Engineer: The target is an orphan protein from Gammaproteobacteria.

Target sequence: MIHISQVAPLIDRQFKQLLPKEAVQFKTYKKDRGFLIYCIDPSRFEIVETGFSNTSSVGDMASIKKQAHKALKREFPRSNMVWVTYYKNVDSPSHIDDSNSHQGSLF

Starting minibinder: MNSENGGYKEVKVKVDGRNLSVAFYIDKEVGSFWVWIFDEKNNLSVMEVYELDEKILSMSAEEALDYLIKYFLKGPLEKYVDEFYEEYKEEYQ

A model of the two together, with the target as the first chain:
């Protein structure tokens, strides 16, 4: 877990450090809301959002970074601590998000 | 890794007898300025993000961050602290 004030700087670093098939996932303390950033290649990323927004998007670094910042404000408005999980050798981000989307979408 | 387009700083302040931590982050690529205010004693937090205008974007990340921190600490911080505790008073009921 990391402090919420470290998440935005970490996101910005991750766009420069993630390799293809790597992902980083951020969740609230209750693990009911969050988002995941997946590297397709150095110029293309996917963001998968779970919580108040349940969407996925593919885009370039700048567009997905902007979406990640919006997701951070939307999904973590009162968070102090954030769960951060790194994944490697991910063929599809849907495998990572599968366990979380059912919890967030039941209602 | 250092970025010419970003910067982070944390300060400790005392506002209305409260010891607070304030974290600041600027990202010139997105054009955003982040502020977190923490009351660690009461486990309370607030996060705000602002869009940067062209004047600020024309500065270096270091200059922009220092300018915005100085501006924020001079006035906006106290106003945010007042609003923050007014909103959270009802949660202690």
């Amino acid at each position: 877990m990391i402090h919420i004030s470290q998440v935005a700087p970490l996101i910005d670093r991750q766009f420069k450090q993630l390799l293809p098939k790597e992902a980083v996932q951020f969740k609230t303390y209750k693990k009911d809301r969050g988002f995941l950033i997946y590297c397709i290649d150095p110029s293309r990323f996917e963001i998968v959002e779970t919580g108040f927004s349940n969407t996925s998007s593919v885009g370039d670094m700048a567009s997905i970074k902007k979406q990640a910042h919006k997701a951070l404000k939307r999904e973590f408005p009162r968070s102090n601590m954030v769960w951060v999980t790194y994944y490697k050798n991910v063929d599809s981000p849907s495998h990572i998000d599968d366990s979380n989307s059912h919890q967030g979408s039941l209602f | 890794m250092n970025s010419e387009n970003g910067g982070y700083k944390e300060v400790k302040v005392k506002v209305d007898g409260r010891n607070l931590s304030v974290a600041f982050y600027i990202d010139k690529e997105v054009g955003s300025f982040w502020v977190w205010i923490f009351d660690e004693k009461n486990n309370l937090s607030v996060m705000e993000v602002y869009e940067l205008d062209e004047k600020i974007l024309s500065m270096s990340a270091e200059e922009a961050l220092d300018y915005l921190i100085k501006y924020f600490l001079k006035g906006p911080l106290e106003k945010y602290v007042d609003e923050f505790y007014e909103e959270y008073k009802e949660e202690y009921q």

All structures and binding effects here are computed predictions, not experimental measurements.

What does Ala23→Tyr/Tyr25→Val do in the binder's second strand?

Analyst: Computed binding goes down. The pair moves an aromatic ring along the strand, but neither version has a reliable placement on the target, so contacts cannot explain the loss. The start remains the working design.

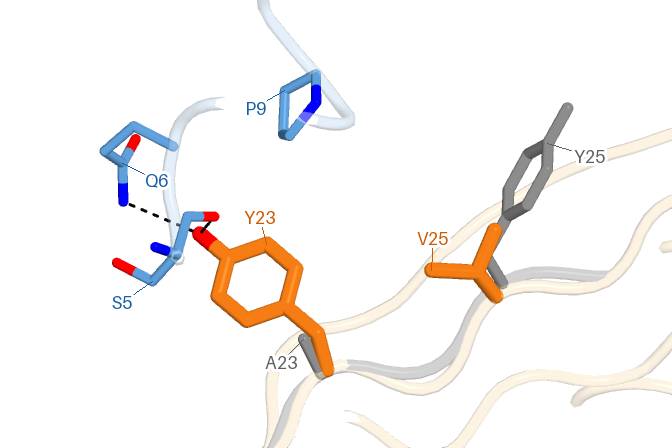
Ala23→Tyr/Tyr25→Val, with the old binder overlaid on the new pose, old side chains in gray, new ones in orange, and target Ser5, Gln6 and Pro9 in blue. These views use one predicted model apiece and draw its polar contacts as dashes; the text follows the consensus of the predictions, so the two can differ.

Engineer: What about Tyr67→Lys in the second helix?

Analyst: Predicted affinity is about the same. The lysine finds no consistent partner on the target and is not kept.

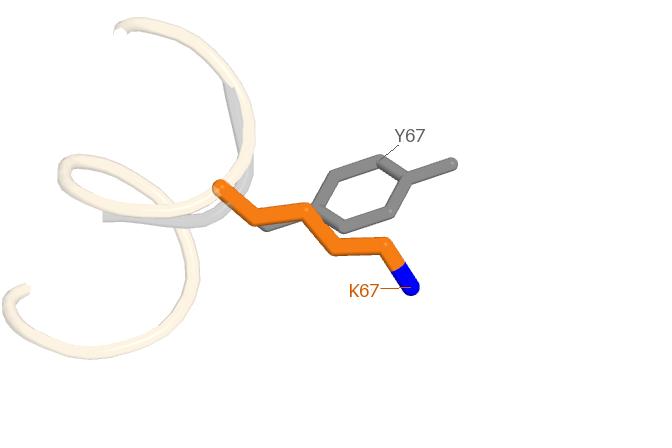
Tyr67→Lys, with no target residue close enough to draw.

Engineer: And Asp27→Tyr/Leu44→Gly, in the second and fourth strands?

Analyst: This is a poorer predicted binder, so both are dropped. A negative charge and a hydrophobic side chain disappear together, but uncertain docking leaves the cause open.

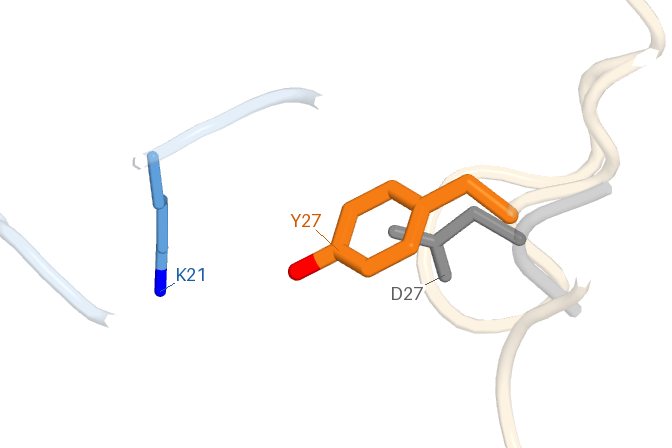
Asp27→Tyr near target Lys21, with the old binder overlaid on the new pose.

Engineer: How does Glu91→Trp fare in the third helix?

Analyst: Computed binding holds level, and glutamate stays. Neither the acid nor the large aromatic ring gives a well-defined complex.

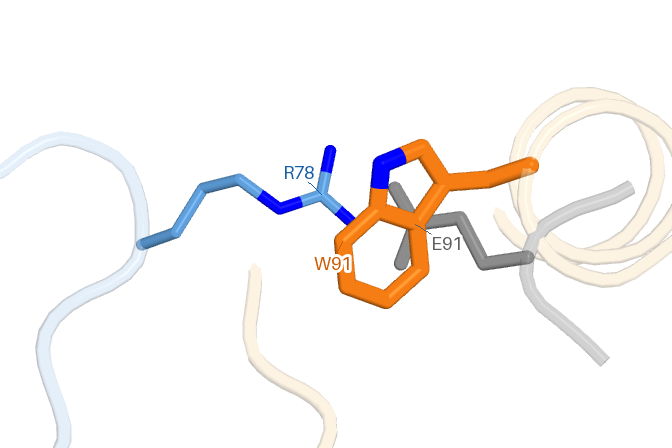
Glu91→Trp near target Arg78.

Engineer: What about Tyr8→His in the first strand?

Analyst: It comes out behind in the prediction and is discarded. The ring is smaller, but there are no dependable contacts to compare.

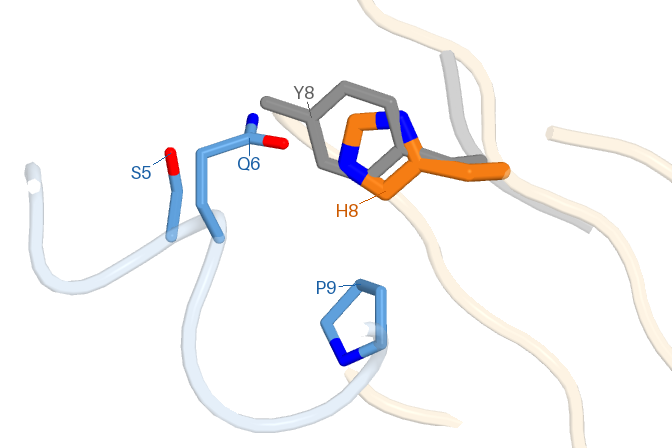
Tyr8→His near target Ser5, Gln6 and Pro9.

Engineer: And Glu29→Trp/Glu48→Arg, in a loop and the fourth strand?

Analyst: Predicted affinity decreases, so both glutamates stay. The pair makes the binder less negative, though with its placement unresolved, neither replacement can be singled out.

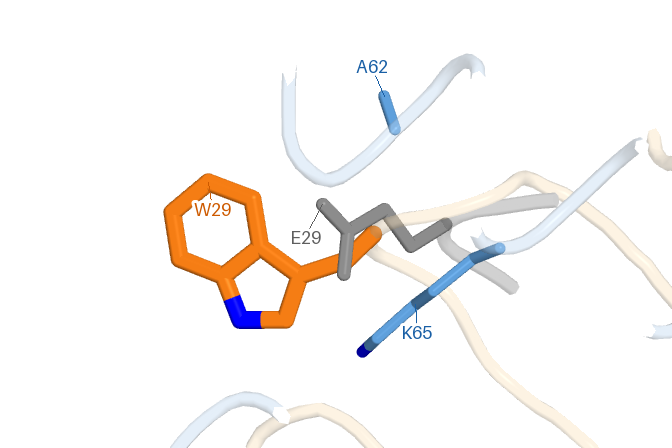
Glu29→Trp near target Ala62 and Lys65.

Engineer: What comes of Ser3→Gln/Glu91→Asp?

Analyst: The modelled interaction is essentially unchanged. Lengthening a polar loop residue and shortening the third-helix acid leaves the docking uncertain, and neither is retained.

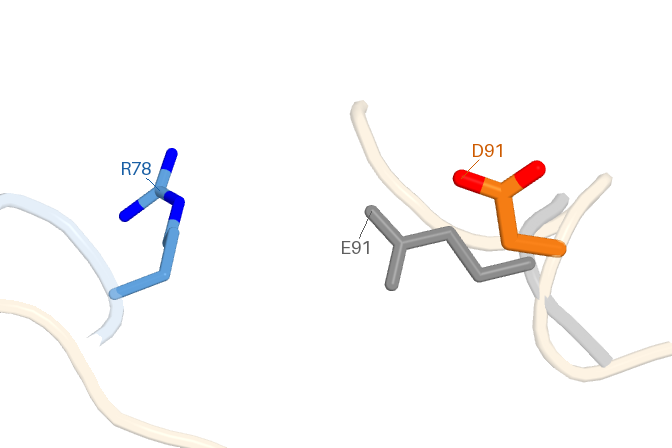
Glu91→Asp near target Arg78.

Engineer: How about Val30→Ile/Trp36→His, in a loop and the third strand?

Analyst: Computed binding goes down, and the pair is set aside. The loop gains bulk while the strand loses hydrophobic surface, but no trustworthy pose shows which matters.

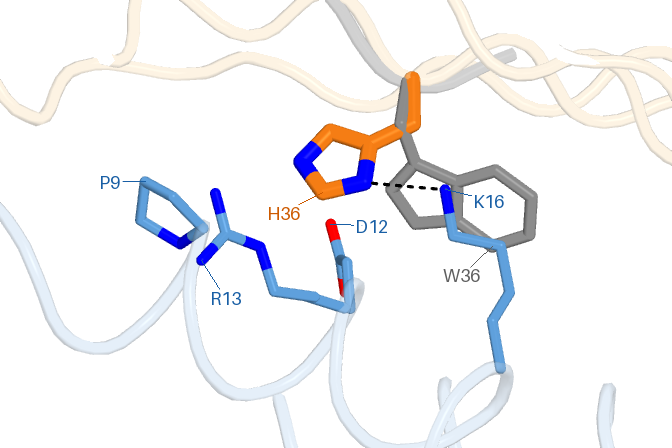
Trp36→His near target Pro9, Asp12, Arg13 and Lys16, with the old binder overlaid on the new pose.

Engineer: What does Tyr25→Asn do on its own?

Analyst: The modelled interaction gets weaker. A small amide replaces the second-strand ring, again without a settled interface to explain the result. The working design is still the start.

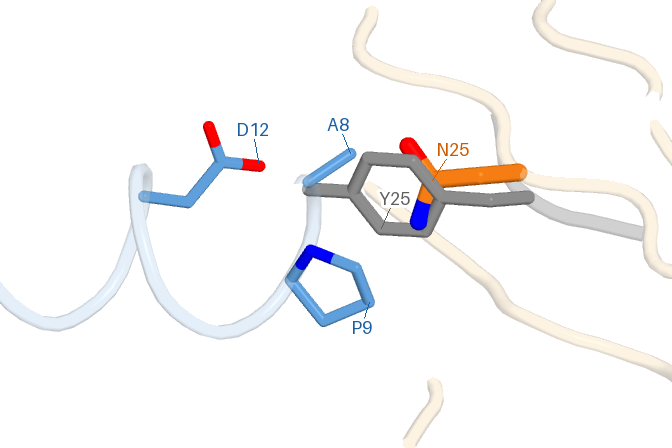
Tyr25→Asn near target Ala8, Pro9 and Asp12.

Engineer: And Ser32→Asp in the third strand?

Analyst: Predicted affinity increases greatly. The previously unplaced binder now takes a defined position, with its Asp32 hydrogen-bonded to target His69. A carboxylate reaches farther than serine's hydroxyl and readily accepts a hydrogen bond from histidine, which may help anchor the sheet. This becomes the working design.

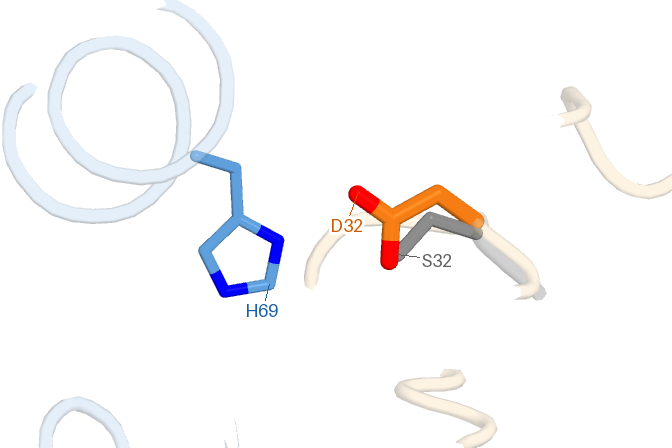
Ser32→Asp near target His69.

Engineer: From there, what does Tyr8→Asn do?

Analyst: It comes out about even in the prediction. Binder Tyr8 hydrogen-bonds to target Ser5 and Gln6 and rests against Ser5. Asparagine sits against target Pro9 instead, while binder Met47 gains contact with target Ile4. The gains may offset the losses, and tyrosine stays.

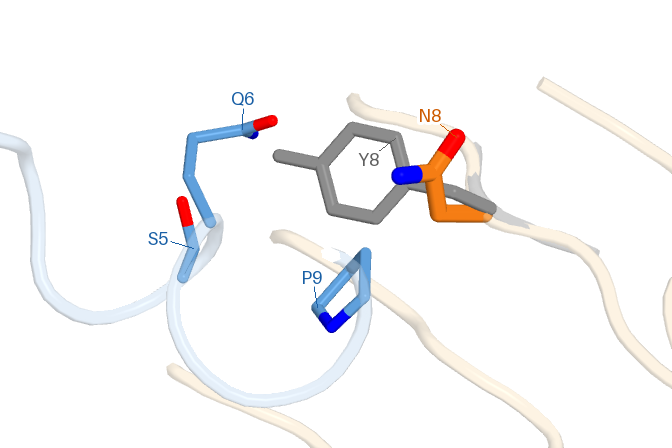
Tyr8→Asn near target Ser5, Gln6 and Pro9.

Engineer: What about Glu29→Asp in the loop?

Analyst: Computed binding is much the same. Either acid forms a salt bridge with target Lys65 while lying near the negative target Asp12, so the difference in length seems unimportant. Glu29 remains.

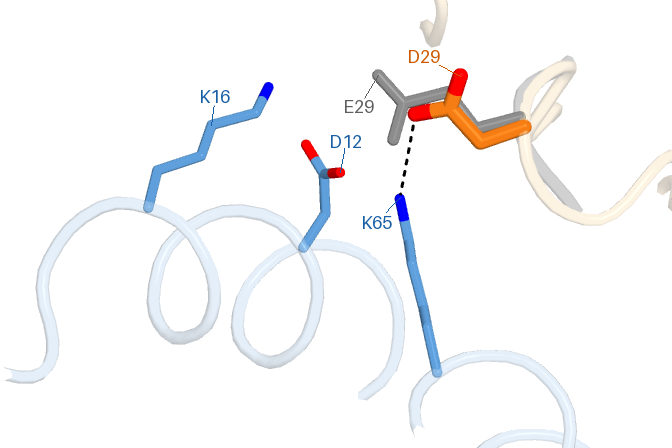
Glu29→Asp near target Asp12, Lys16 and Lys65.

Engineer: How does the round with Trp34→Ser/Trp36→His go, both in the third strand?

Analyst: It gives a far poorer predicted binder. In the working design, Trp34 lies against target His69, Leu72 and Lys73, and Trp36 covers target Ile4, Ser5 and Ala8. With the smaller side chains, the binder loses its defined placement. Those broad rings probably supply important packing, though their shares cannot be separated. Both tryptophans stay.

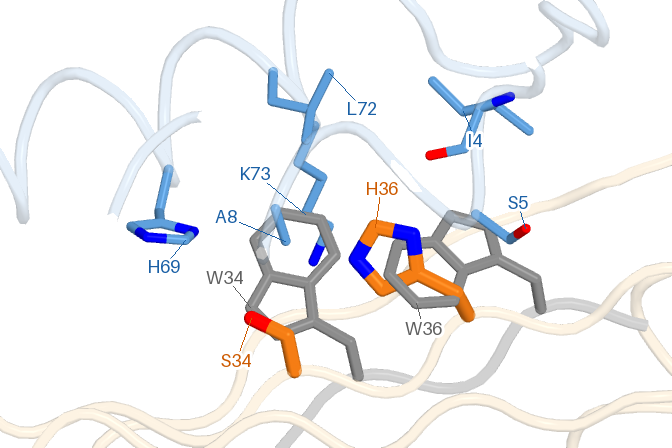
Trp34→Ser/Trp36→His near target Ile4, Ser5, Ala8, His69, Leu72 and Lys73.

Engineer: And Tyr8→Leu?

Analyst: Predicted affinity decreases, so tyrosine is kept. Leucine cannot make the side-chain hydrogen bonds to target Ser5 and Gln6 and only grazes them. Binder Met47 gains target Ile4, but binder Trp34 loses target Lys73. Asparagine also gives up those bonds and is tolerated, so the trouble may be losing them without enough compensating packing.

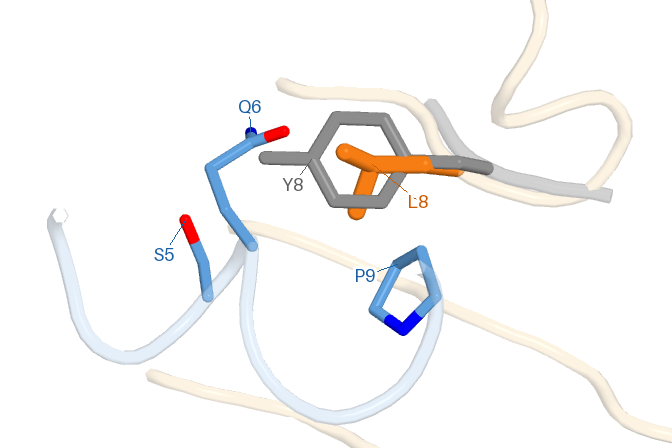
Tyr8→Leu near target Ser5, Gln6 and Pro9.

Engineer: What happens with Val49→Asp in the fourth strand?

Analyst: Computed binding goes down sharply. Valine nestles against target Lys73, whereas aspartate forms a salt bridge with it. Binder Glu48 also pairs with that lysine, and binder Met47 gains target Ile4 and Leu72. These added contacts do not explain the drop. Possibly valine suits the lysine's hydrocarbon stem, and stripping water from a carboxylate there costs more than the bridge repays. Valine stays.

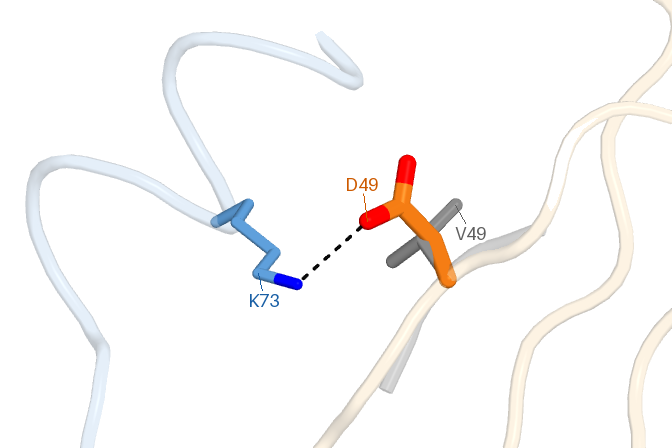
Val49→Asp near target Lys73.

Engineer: What about Tyr25→Leu/Met47→Glu, in the second and fourth strands?

Analyst: The pair comes out far behind in the prediction and is dropped. Binder Tyr25 lies against target Ala8 and Pro9, and Met47 against target Lys73, whereas the variant has no reliable docking. Losing the ring, putting a charge at a packing position, or both could be responsible.

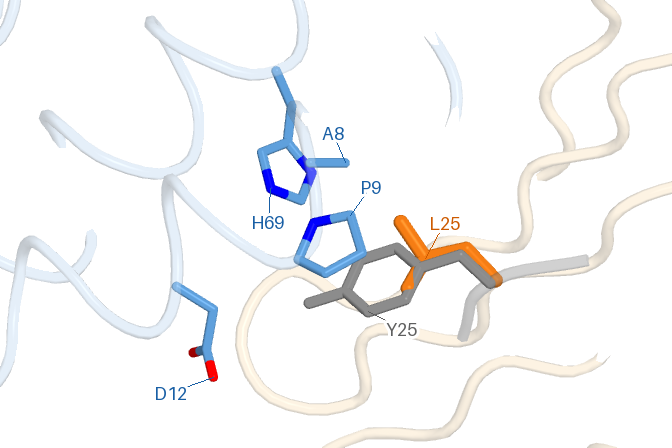
Tyr25→Leu near target Ala8, Pro9, Asp12 and His69, with the variant overlaid on the earlier design's pose.

Engineer: And Glu29→Arg?

Analyst: The modelled interaction gets much weaker. The salt bridge to target Lys65 disappears, arginine finds no lasting partner, and binder Asp27 loses its own bridge to that lysine. Since aspartate is tolerated here, negative charge facing Lys65 appears to matter more than repulsion from target Asp12. Glu29 is retained.

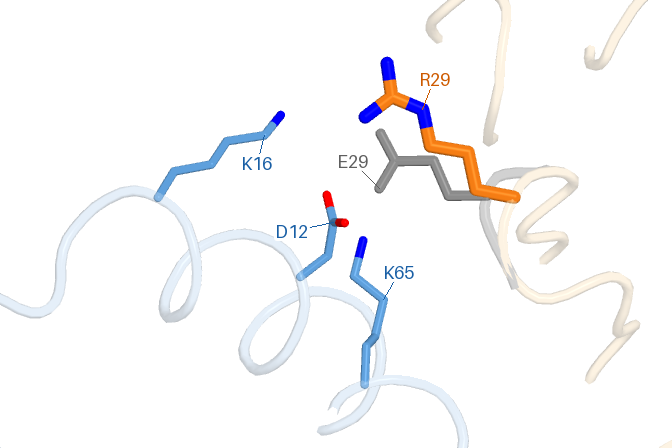
Glu29→Arg near target Asp12, Lys16 and Lys65.

Engineer: How does Ile69→Thr/Tyr88→His fare, in the binder's second and third helices?

Analyst: It is a better predicted binder, and both replacements are carried forward. Binder position 69 has no persistent target contact before or after. His88 just brushes target Arg78, where tyrosine has no regular partner. Elsewhere, binder Ser45 gains packing with target Asn80, Met47 reaches target Ile4, and Glu48 forms a salt bridge with target Lys73, while Trp34 loses that lysine. The benefit may be an indirect adjustment of the interface, and neither replacement can take the credit alone.

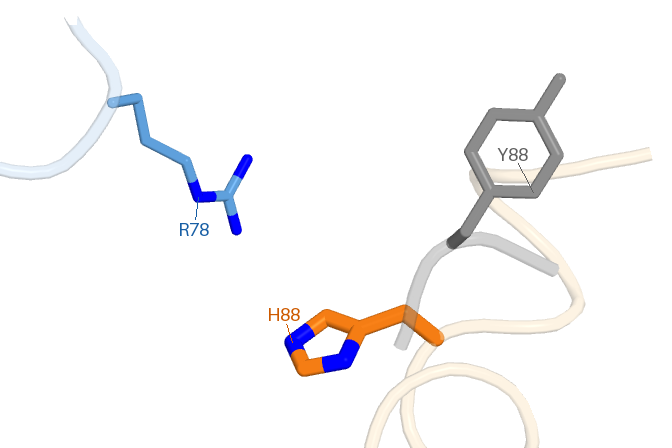
Tyr88→His near target Arg78.

Engineer: Which design is best overall?

Analyst: The one carrying Ser32→Asp/Ile69→Thr/Tyr88→His, which comes out far ahead of the start in the prediction and has a confidently modelled interface.

Final sequence: MNSENGGYKEVKVKVDGRNLSVAFYIDKEVGDFWVWIFDEKNNLSVMEVYELDEKILSMSAEEALDYLTKYFLKGPLEKYVDEFYEEHKEEYQ

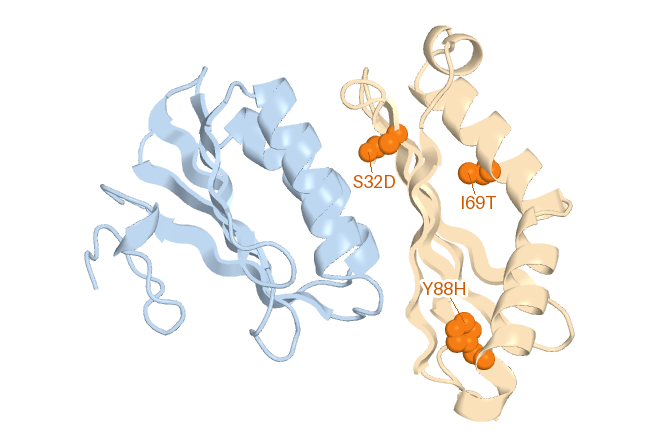
The final complex, with the target in pale blue, the binder in pale orange, and side chains that differ from the start as orange spheres.

Engineer: What does this target want from a binder?

Analyst: The predictions favor a sheet of aromatic and hydrophobic side chains with well-placed acids. The clearest gain comes from aspartate at binder position 32, hydrogen-bonded to target His69. Position 29 takes either acid, joining Asp27 opposite target Lys65.

For packing, they favor binder Trp34 against target His69 and Leu72, Trp36 and Tyr25 along the target helix from Ile4 to Pro9, and Met47 and Val49 against target Lys73. The evidence for the tryptophans and methionine comes from paired replacements. At binder position 8, tyrosine or asparagine serves. Thr69 and His88 are favored as a pair.

The model also places binder Val30 against target Lys65, Lys66 and His69, Phe38 against target His3 through Ser5, Ser45 at the backbone of target Ser79, Glu48 at target Lys73, and Phe84 and Glu91 at target Arg78. No round isolates their contributions in this pose.

The predictions argue against arginine at 29, shrinking both tryptophans, and leucine at 8. Histidine at 8 and asparagine at 25 are also disfavored, at least in the starting design. Nor does every target lysine call for another acid: at binder position 49, nonpolar packing gives far stronger computed binding than an aspartate salt bridge.